Client: The target is a phage gp6-like head-tail connector protein from Actinomycetes: MAAVTGQDVADFLGQGTDTALVALAGEAAPIVTVMAKAYTRGRGFDGNTPNDEVAAVITTASARLVANPEQLATDVGSVSIRGGFNGWTLAETFVLNRYRKTAF

The starting design is a 94-residue minibinder: SKEDQELKIKSLKELKKFIDFLKKKFPKSKKKLEKAYEIIKKDKGDQIIEINVPGGNGYAAVDIEYDKDEDEFEIAMYFVGDDSDFDIEEFKNQ

In silico complex, binder last:
């Protein structure tokens, strides 16, 4: 399983030949990746490589982020300071939460 | 791997020292780190802070989790990409 790239995100959006979008998504995807890694406490990752479920979340969140370029004007500085990623949708959180919980 | 960068912190005073350490290492993230500390000081809880890694192609986040039962913080650093010179042992050795 490979890391999510800007090309992957642009392809998801149906805009894989838009080189400006690929470059913008290439700036967003690694930020979203490290935030997902922190959210899951590294679970669902092999090193820096997410599994398929986490990769899908990183892809959708990166796509949403690049579709709102005003958020990227501050190096994605609007990413959550509180626990949990403020930019995750409810559906994305349901996926990521499968990787946060620990057995008691 | 760099995933072994974890630390337990037993007071807000020690957390402040760690936040100040991070501000020196990651000056572009100073405002985020100050804001996170003020939030935790006011209402102890969990924070994940995205860190701007200077000079590299790397990306980082710090996860601060509050353990209510022990009244202490568990901190982990996460990295994606290349070559952060960050070493949490430097803080531990202060």
């Amino acid at each position: 399983m490979a890391a999510v790239t800007g090309q992957d995100v642009a392809d998801f959006l149906g805009q894989g030949t838009d080189t400006a979008l690929v470059a913008l998504a290439g700036e967003a995807a690694p930020i979203v990746t490290v935030m997902a890694k922190a959210y899951t406490r590294g679970r669902g990752f092999d090193g820096n490589t997410p599994n398929d479920e986490v990769a899908a979340v990183i892809t959708t969140a990166s796509a949403r982020l690049v579709a709102n370029p005003e958020q990227l004007a501050t190096d994605v500085g609007s990413v959550s300071i509180r626990g949990g990623f403020n930019g995750w949708t409810l559906a994305e959180t349901f996926v990521l939460n499968r990787y946060r919980k620990t057995a008691f | 791997s760099k995933e072994d960068q974890e630390l337990k912190i037993k007071s807000l005073k020690e957390l402040k020292k760690f936040i100040d350490f991070l501000k020196k290492k990651f000056p572009k993230s100073k405002k985020k780190l100050e804001k996170a500390y003020e939030i935790i000081k006011k209402d102890k809880g969990d924070q994940i802070i995205e860190i701007n890694v200077p000079g590299g192609n790397g990306y980082a986040a710090v996860d601060i989790e509050y353990d209510k039962d022990e009244d202490e913080f568990e901190i982990a650093m996460y990295f994606v990409g290349d070559d952060s010179d960050f070493d949490i042992e430097e803080f531990k050795n202060q």

Where do they meet?

Consultant: The binder's strands lie across a largely helical target surface. It has a hydrophobic stretch, including Pro30, Ile31, Val34, Met35, Ala38 and Tyr39, and positive charges at Lys37, Arg41 and Arg100. However plausible, all structures and outcomes here are computed, not measured. Each trial mutates the best design so far, the template.

Client: Trial 1 makes Gln47Ser and Phe79Asp. In the binder, Gln47 has no steady target contact, while Phe79's backbone hydrogen-bonds to target Lys37. Is binding stronger or weaker?

Consultant: Much weaker, by prediction, with no reliable bound pose. Replacing an aromatic strand residue with a charge may unsettle the binder's sheet. The starting design stays the template.

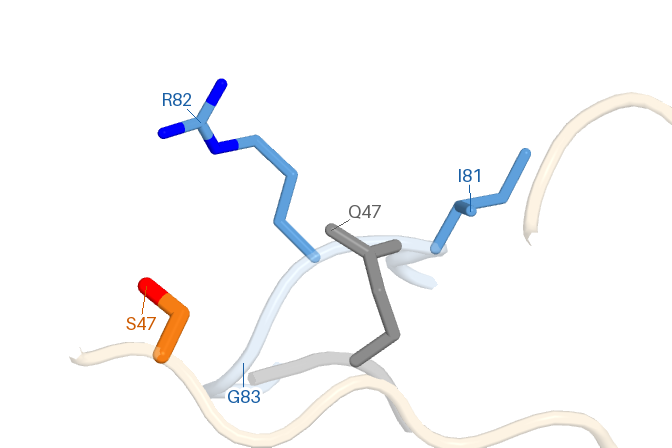
Gln47Ser overlaid on the template's pose near target Ile81 and Arg82, with the old side chain gray, the new one orange and target residues blue. Only one of the repeated predictions is pictured each time, with dashes for its possible hydrogen bonds; the discussion ignores those that don't recur across predictions.

Client: Trial 2 pairs Gly45Asp, in a loop without steady target contact, with Tyr78Val, where the tyrosine rests against target Lys37, Ala38 and Arg41. Can this out-bind the template?

Consultant: Yes, it is predicted to, and both mutations carry forward. Binder Asp45 finds no steady partner, and Val78 keeps target Lys37 and Ala38. The pose shifts, and target Arg41 trades its salt bridge with binder Glu65 for one with Asp63, also bonding to Glu74's backbone. Removing the ring may let the sheet settle differently.

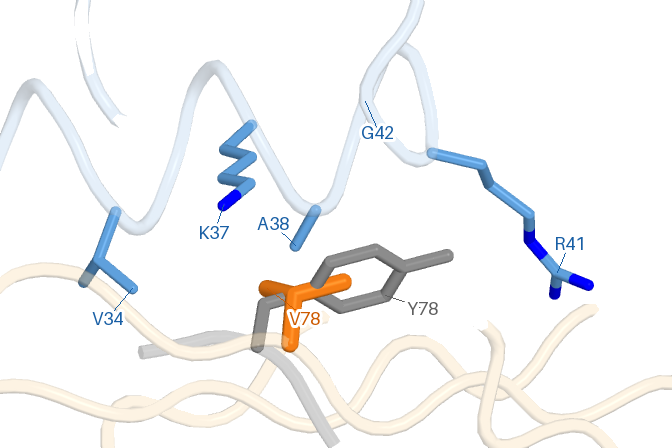
Tyr78Val beside target Lys37, Ala38 and Arg41.

Client: Trial 3 changes two of those binder residues, with Glu74Met and Val78Lys. Does complementarity improve?

Consultant: No, predicted binding worsens sharply, and no dependable pose emerges. A lysine at binder position 78 would probably be repelled by target Lys37 and Arg41.

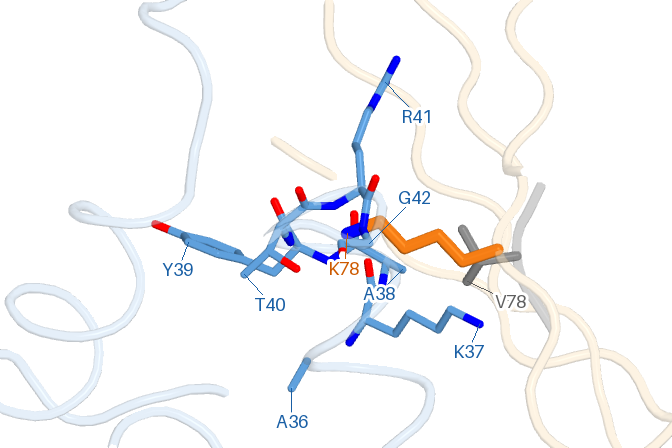
Val78Lys overlaid on the template's pose near target Lys37, Ala38 and Arg41.

Client: Trial 4 makes Tyr59Phe and Asp63Val. The tyrosine covers target Pro30, Ile31 and Val34; the aspartate touches target Ala38 and pairs with Arg41. Stronger or weaker?

Consultant: Weaker, as modelled. Binder Phe59 keeps those contacts and adds target Arg82, but Val63 retains only target Ala38, and binder Glu74 loses its backbone bond. New salt bridges form elsewhere, yet losing a polar group beside target Arg41 may cost more.

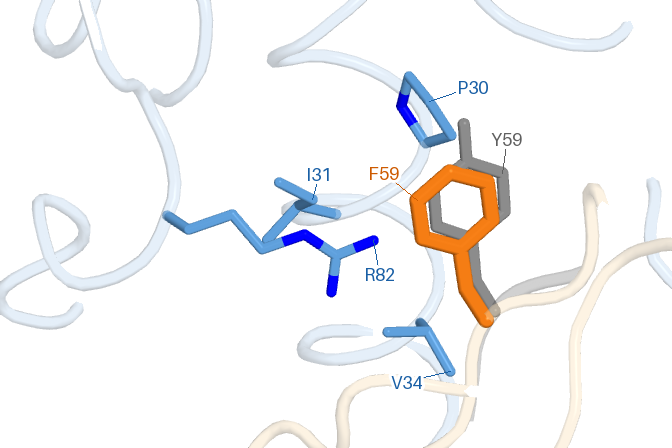
Tyr59Phe among target Pro30, Ile31, Val34 and Arg82.

Client: Trial 5 combines Ile48Val and Val78Ile. Binder Ile48 lies against target Met35, Ala38 and Tyr39, and Val78 against target Lys37 and Ala38. Can this beat the template?

Consultant: No, its predicted binding falls short. Binder Ile78 keeps the same partners, but Val48 reaches only target Met35 in a shifted pose. The shorter side chain probably leaves that patch underfilled.

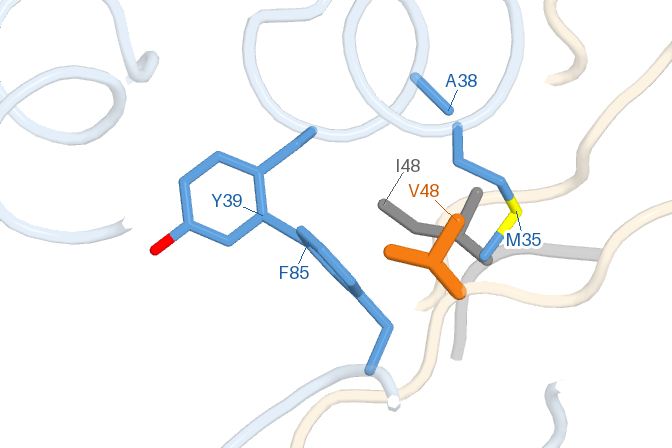
Ile48Val near target Met35, Ala38 and Tyr39.

Client: Trial 6 brings Ala60Val and Ala76Tyr. The first alanine grazes target Val34; the second sits against target Arg41. Is the fit better?

Consultant: No, computed binding worsens. Binder Tyr76 lies against target Arg41 and hydrogen-bonds to its backbone, but the pose moves. Binder Ile48 loses target Ala38, Tyr59 loses target Pro30, and Phe79 loses its backbone bond. Those losses may outweigh the gains, and either mutation could be responsible.

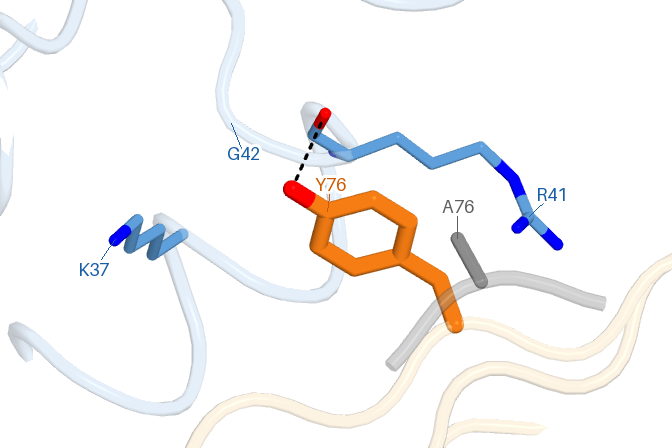
Ala76Tyr beside target Lys37, Arg41 and Gly42.

Client: Trial 7 makes Ile48Trp, on the target's Met35 patch, and Phe79Met, where the backbone bonds to target Lys37. Which word applies, stronger or weaker?

Consultant: Weaker, by a large predicted margin, and the binder's placement is uncertain. Tryptophan may be too bulky, or the binder's fold may need Phe79.

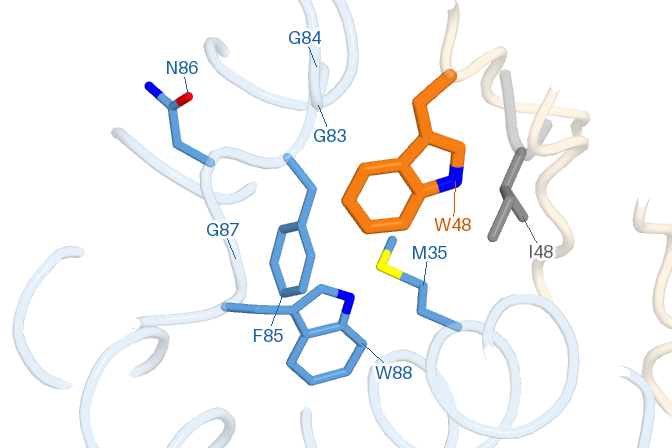
Ile48Trp near target Met35, Phe85 and Trp88.

Client: Trial 8 tries Glu50Lys and Glu74His. Binder Glu50 touches target Ile31 and pairs with Arg82; Glu74's backbone bonds to target Arg41. Can this variant bind more tightly?

Consultant: No, it is predicted to fall far short, without a trustworthy pose. Reversing a charge beside target Arg82 plausibly turns attraction into repulsion, though the histidine may contribute.

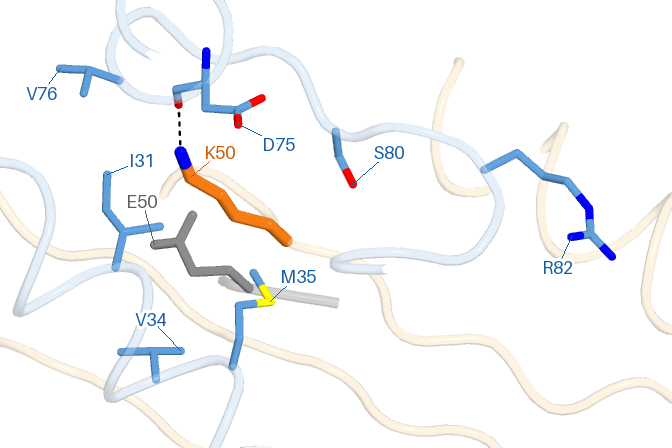
Glu50Lys near target Ile31, Met35 and Arg82.

Client: Trial 9 returns to the alanines by target Val34 and Arg41, with Ala60Trp and Ala76Trp. Do the surfaces match better?

Consultant: No, modelled binding is far worse, and no convincing complex forms. Two such large rings may crowd the interface or the binder's own fold.

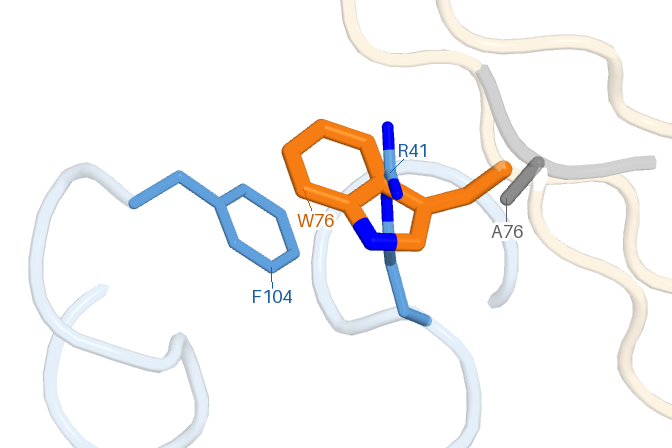
Ala76Trp overlaid on the template's pose near target Arg41 and Phe104.

Client: Trial 10 makes Ile51Glu and Ile75His. These isoleucines only brush target Arg82 and Arg41, respectively. Stronger or weaker?

Consultant: Far weaker in the prediction, with the pose unresolved. Such faint contacts don't explain it; perhaps the isoleucines support the binder's core.

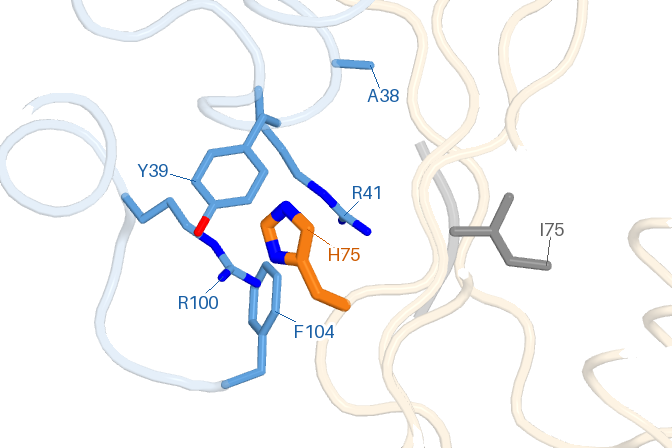
Ile75His overlaid on the template's pose near target Tyr39, Arg41 and Arg100.

Client: Trial 11 has Asp63Tyr and Glu65Ile, replacing acids that pair with target Arg41 and Arg100, respectively. Can it out-bind the template?

Consultant: No, expected binding drops steeply, and no reliable pose remains. Both arginines probably lose a polar partner, and tyrosine may add unwelcome bulk.

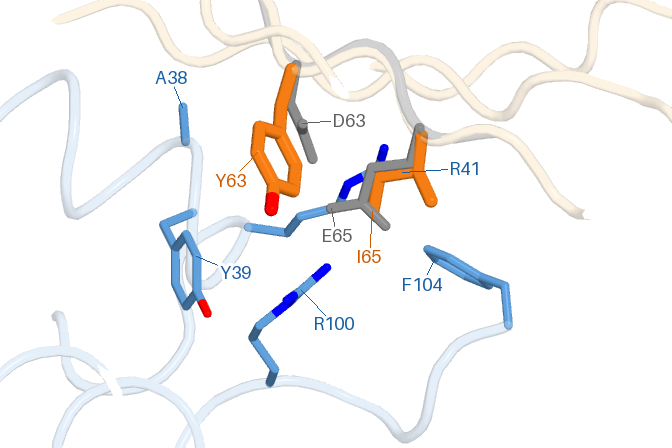
Asp63Tyr and Glu65Ile overlaid on the template's pose near target Ala38, Arg41 and Arg100.

Client: Trial 12 joins Ile48Leu with Ala76Tyr. The isoleucine contacts target Met35, Ala38 and Tyr39, the alanine target Arg41. Does complementarity improve?

Consultant: Yes, predicted binding improves, and both mutations enter the template. Binder Leu48 touches target Met35, Tyr39 and now Trp88, while Tyr76 again bonds to target Arg41's backbone. As in trial 6, the pose shifts, binder Asp4 pairs with target Lys37, and binder Glu50 and Ala61 reach target Met35. Since both trials contain the tyrosine, the difference lies in adding Leu48, keeping Ala60, or both.

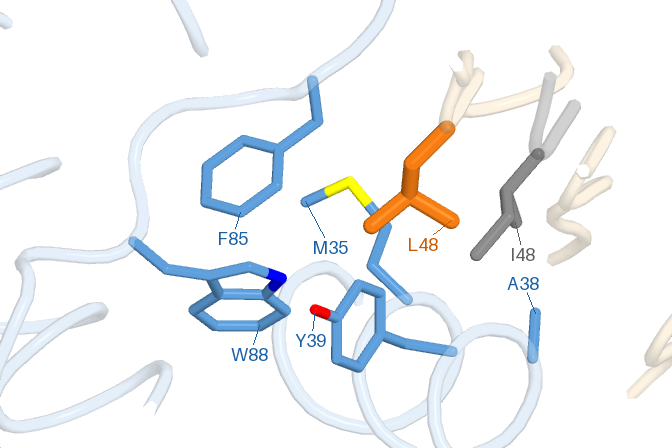
Ile48Leu among target Met35, Tyr39 and Trp88.

Client: Trial 13 makes Lys32Gln and Tyr76Ser. Binder Lys32 sits near the like charge of target Arg82, and Tyr76 holds target Arg41. Does binding come out stronger or weaker?

Consultant: Weaker, as computed. Binder Gln32 has no steady contact. Ser76 still touches target Arg41 but bonds to target Ala38's backbone instead, in a shifted pose. Losing the ring's reach may outweigh any relief from repulsion.

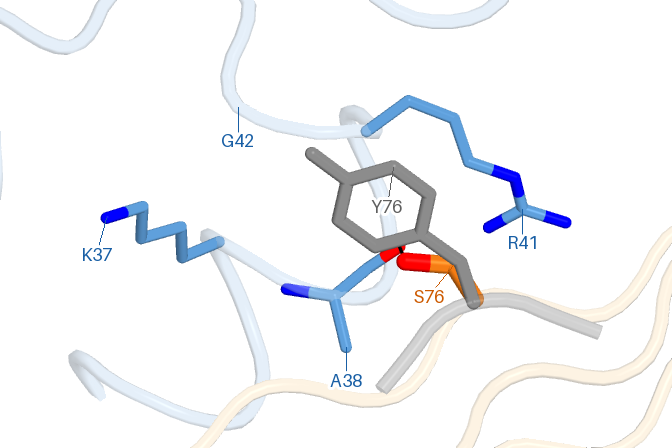
Tyr76Ser beside target Ala38, Arg41 and Gly42.

Client: Trial 14 pairs Ala61Ile with Glu65Trp. The alanine nestles against target Val34 and Met35; the glutamate now bridges target Arg41 and Arg100. Can this surpass the template?

Consultant: No, it falls far short in predicted binding. Binder Ile61 touches target Met35 and Ala38, while Trp65 lies against target Arg41, Arg100 and Lys101 without salt bridges. Binder Leu48 loses target Trp88, and Glu50 loses target Ile31 and Met35. The added bulk seems to displace the sheet.

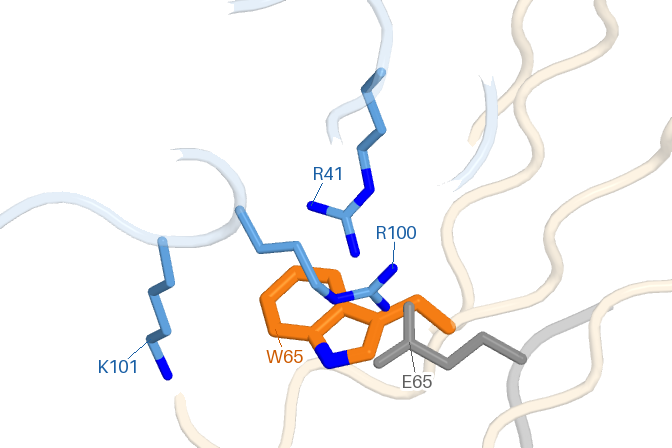
Glu65Trp beside target Arg41, Arg100 and Lys101.

Client: Trial 15 makes Tyr59His and Ala61Val, where the old residues together cover target Pro30, Ile31, Val34 and Met35. Is the fit improved?

Consultant: No, modelled binding worsens greatly, leaving no credible pose. Histidine may be too polar for that patch, and valine too large for alanine's space.

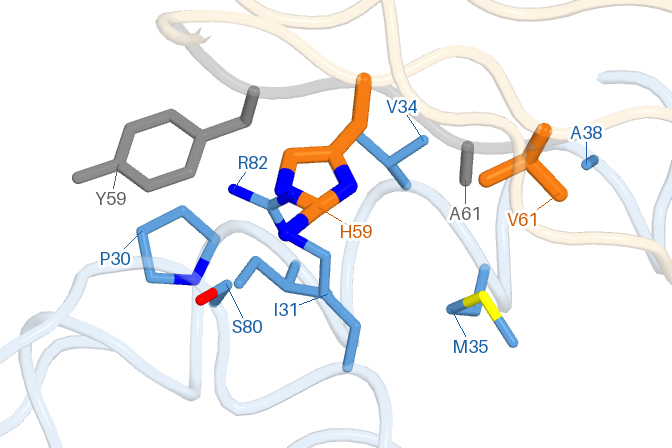
Tyr59His and Ala61Val near target Pro30, Ile31, Val34 and Met35.

Client: Trial 16 tries Asp63Asn and Val80Ile. The aspartate now touches target Ala38 and Tyr39 and pairs with Arg41 and Arg100; the valine meets target Val34 and Asn48. Stronger or weaker?

Consultant: Stronger, by prediction, so both mutations carry forward. Binder Asn63 gives up the salt bridges but hydrogen-bonds to target Ala38's backbone, and Ile80 adds target Thr33. In the shifted pose, binder Ser1 bonds to target Asn48, Glu6 pairs with target Arg41, and Leu48 reaches target Ala38. An amide can donate a hydrogen bond where a carboxylate cannot, which may help.

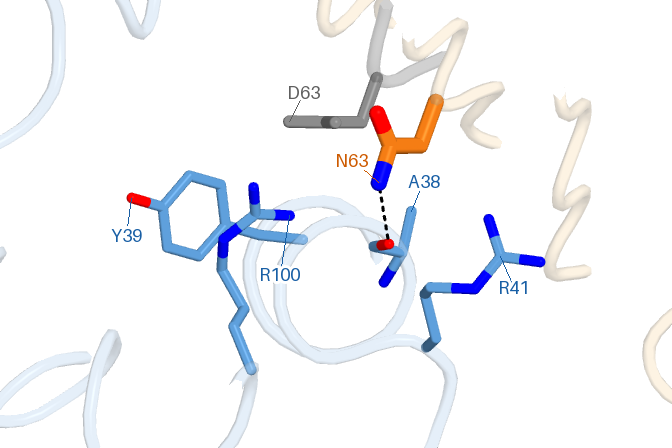
Asp63Asn among target Ala38, Tyr39, Arg41 and Arg100.

Client: Trial 17 makes Leu48Asn and Ala60Phe. The leucine contacts target Met35, Ala38, Tyr39 and Trp88; the alanine skims target Val34. Can this out-bind the template?

Consultant: No, it roughly ties in the prediction, so the template stays. The binder's new Asn48 touches target Met35 and Tyr39 and hydrogen-bonds to their backbones, perhaps offsetting lost hydrophobic contact. Binder Phe60 hardly engages the target.

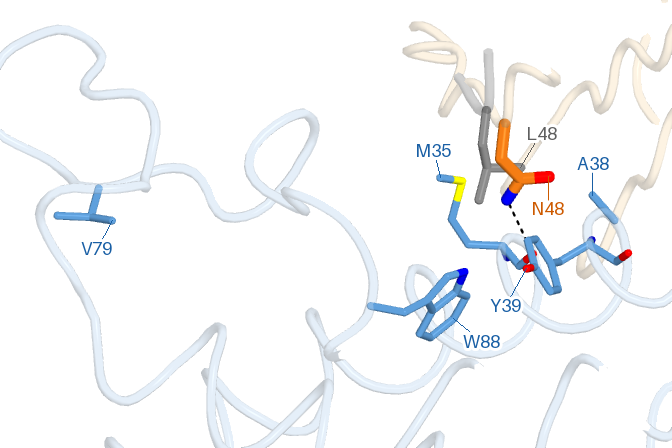
Leu48Asn among target Met35, Tyr39 and Trp88.

Client: Trial 18 combines Asp4Ile and Tyr76Asp. The old aspartate pairs with target Lys37, and the tyrosine bonds to target Arg41's backbone. Does complementarity improve?

Consultant: No, computed binding is much worse. Binder Asp76 gains a salt bridge to target Arg41 but loses the backbone bond, and Ile4 merely grazes target Arg41 and Gly42. The pose shifts, and binder Ser1 and Glu6 lose their partners. The new charge pair apparently cannot repay those losses.

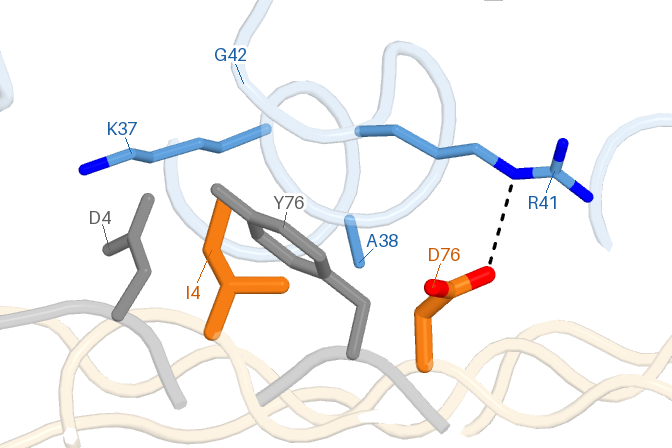
Tyr76Asp and Asp4Ile near target Lys37, Arg41 and Gly42.

Client: Trial 19 makes Asp46Asn and Ile80Val. The aspartate scarcely reaches target Arg100; the isoleucine touches target Thr33, Val34 and Asn48. Stronger or weaker?

Consultant: Neither; predicted binding is about equal, and the template stays. Binder Asn46 remains peripheral, Val80 loses target Thr33, and Ser1 loses its hydrogen bond, while Glu50 gains target Arg82. This suggests, without isolating it, that Asp63Asn matters more in trial 16.

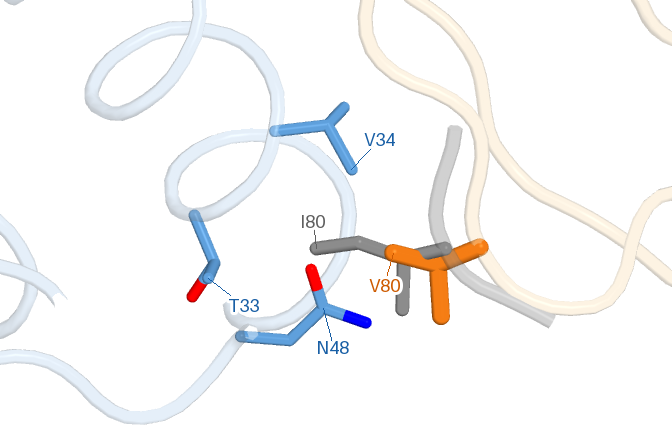
Ile80Val beside target Thr33, Val34 and Asn48.

Client: Which design is best overall?

Consultant: The one from trial 16, predicted to bind far better than the start. It carries Gly45Asp, Ile48Leu, Asp63Asn, Ala76Tyr, Tyr78Val and Val80Ile: SKEDQELKIKSLKELKKFIDFLKKKFPKSKKKLEKAYEIIKKDKDDQLIEINVPGGNGYAAVNIEYDKDEDEFEIYMVFIGDDSDFDIEEFKNQ

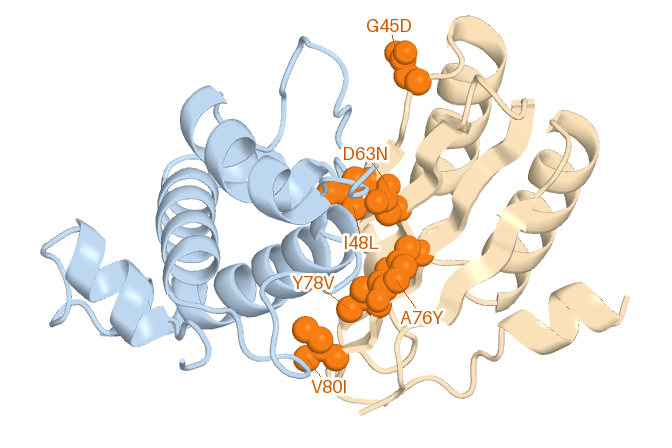
The final complex, with the target pale blue, the binder pale orange and side chains that differ from the start as orange spheres.

Client: What does this target want from a binder?

Consultant: The mutations come in pairs, so individual preferences are inferences. Over the target's helix from Pro30 to Tyr39, the predictions favor a binder sheet with an aromatic Tyr59, a small Ala61, a compact Val78, and valine or isoleucine at 80. Binder position 48 suits leucine, although an asparagine that bonds to the target's backbone appears comparable.

For polar contacts, they favor binder Asn63 and Tyr76 bonding to the backbones of target Ala38 and Arg41. Acids at binder positions 4, 6 and 65 meet target Lys37, Arg41 and Arg100, while binder Glu50 rests on target Ile31 and Met35.

They disfavor lysine at binder positions 50 and 78, tryptophan at 48, 65 and 76, larger residues at 61, hydrophobic ones at 63, and short polar replacements for Tyr76. They also favor keeping binder Ile51, Ile75 and Phe79, whose side chains may support the sheet itself.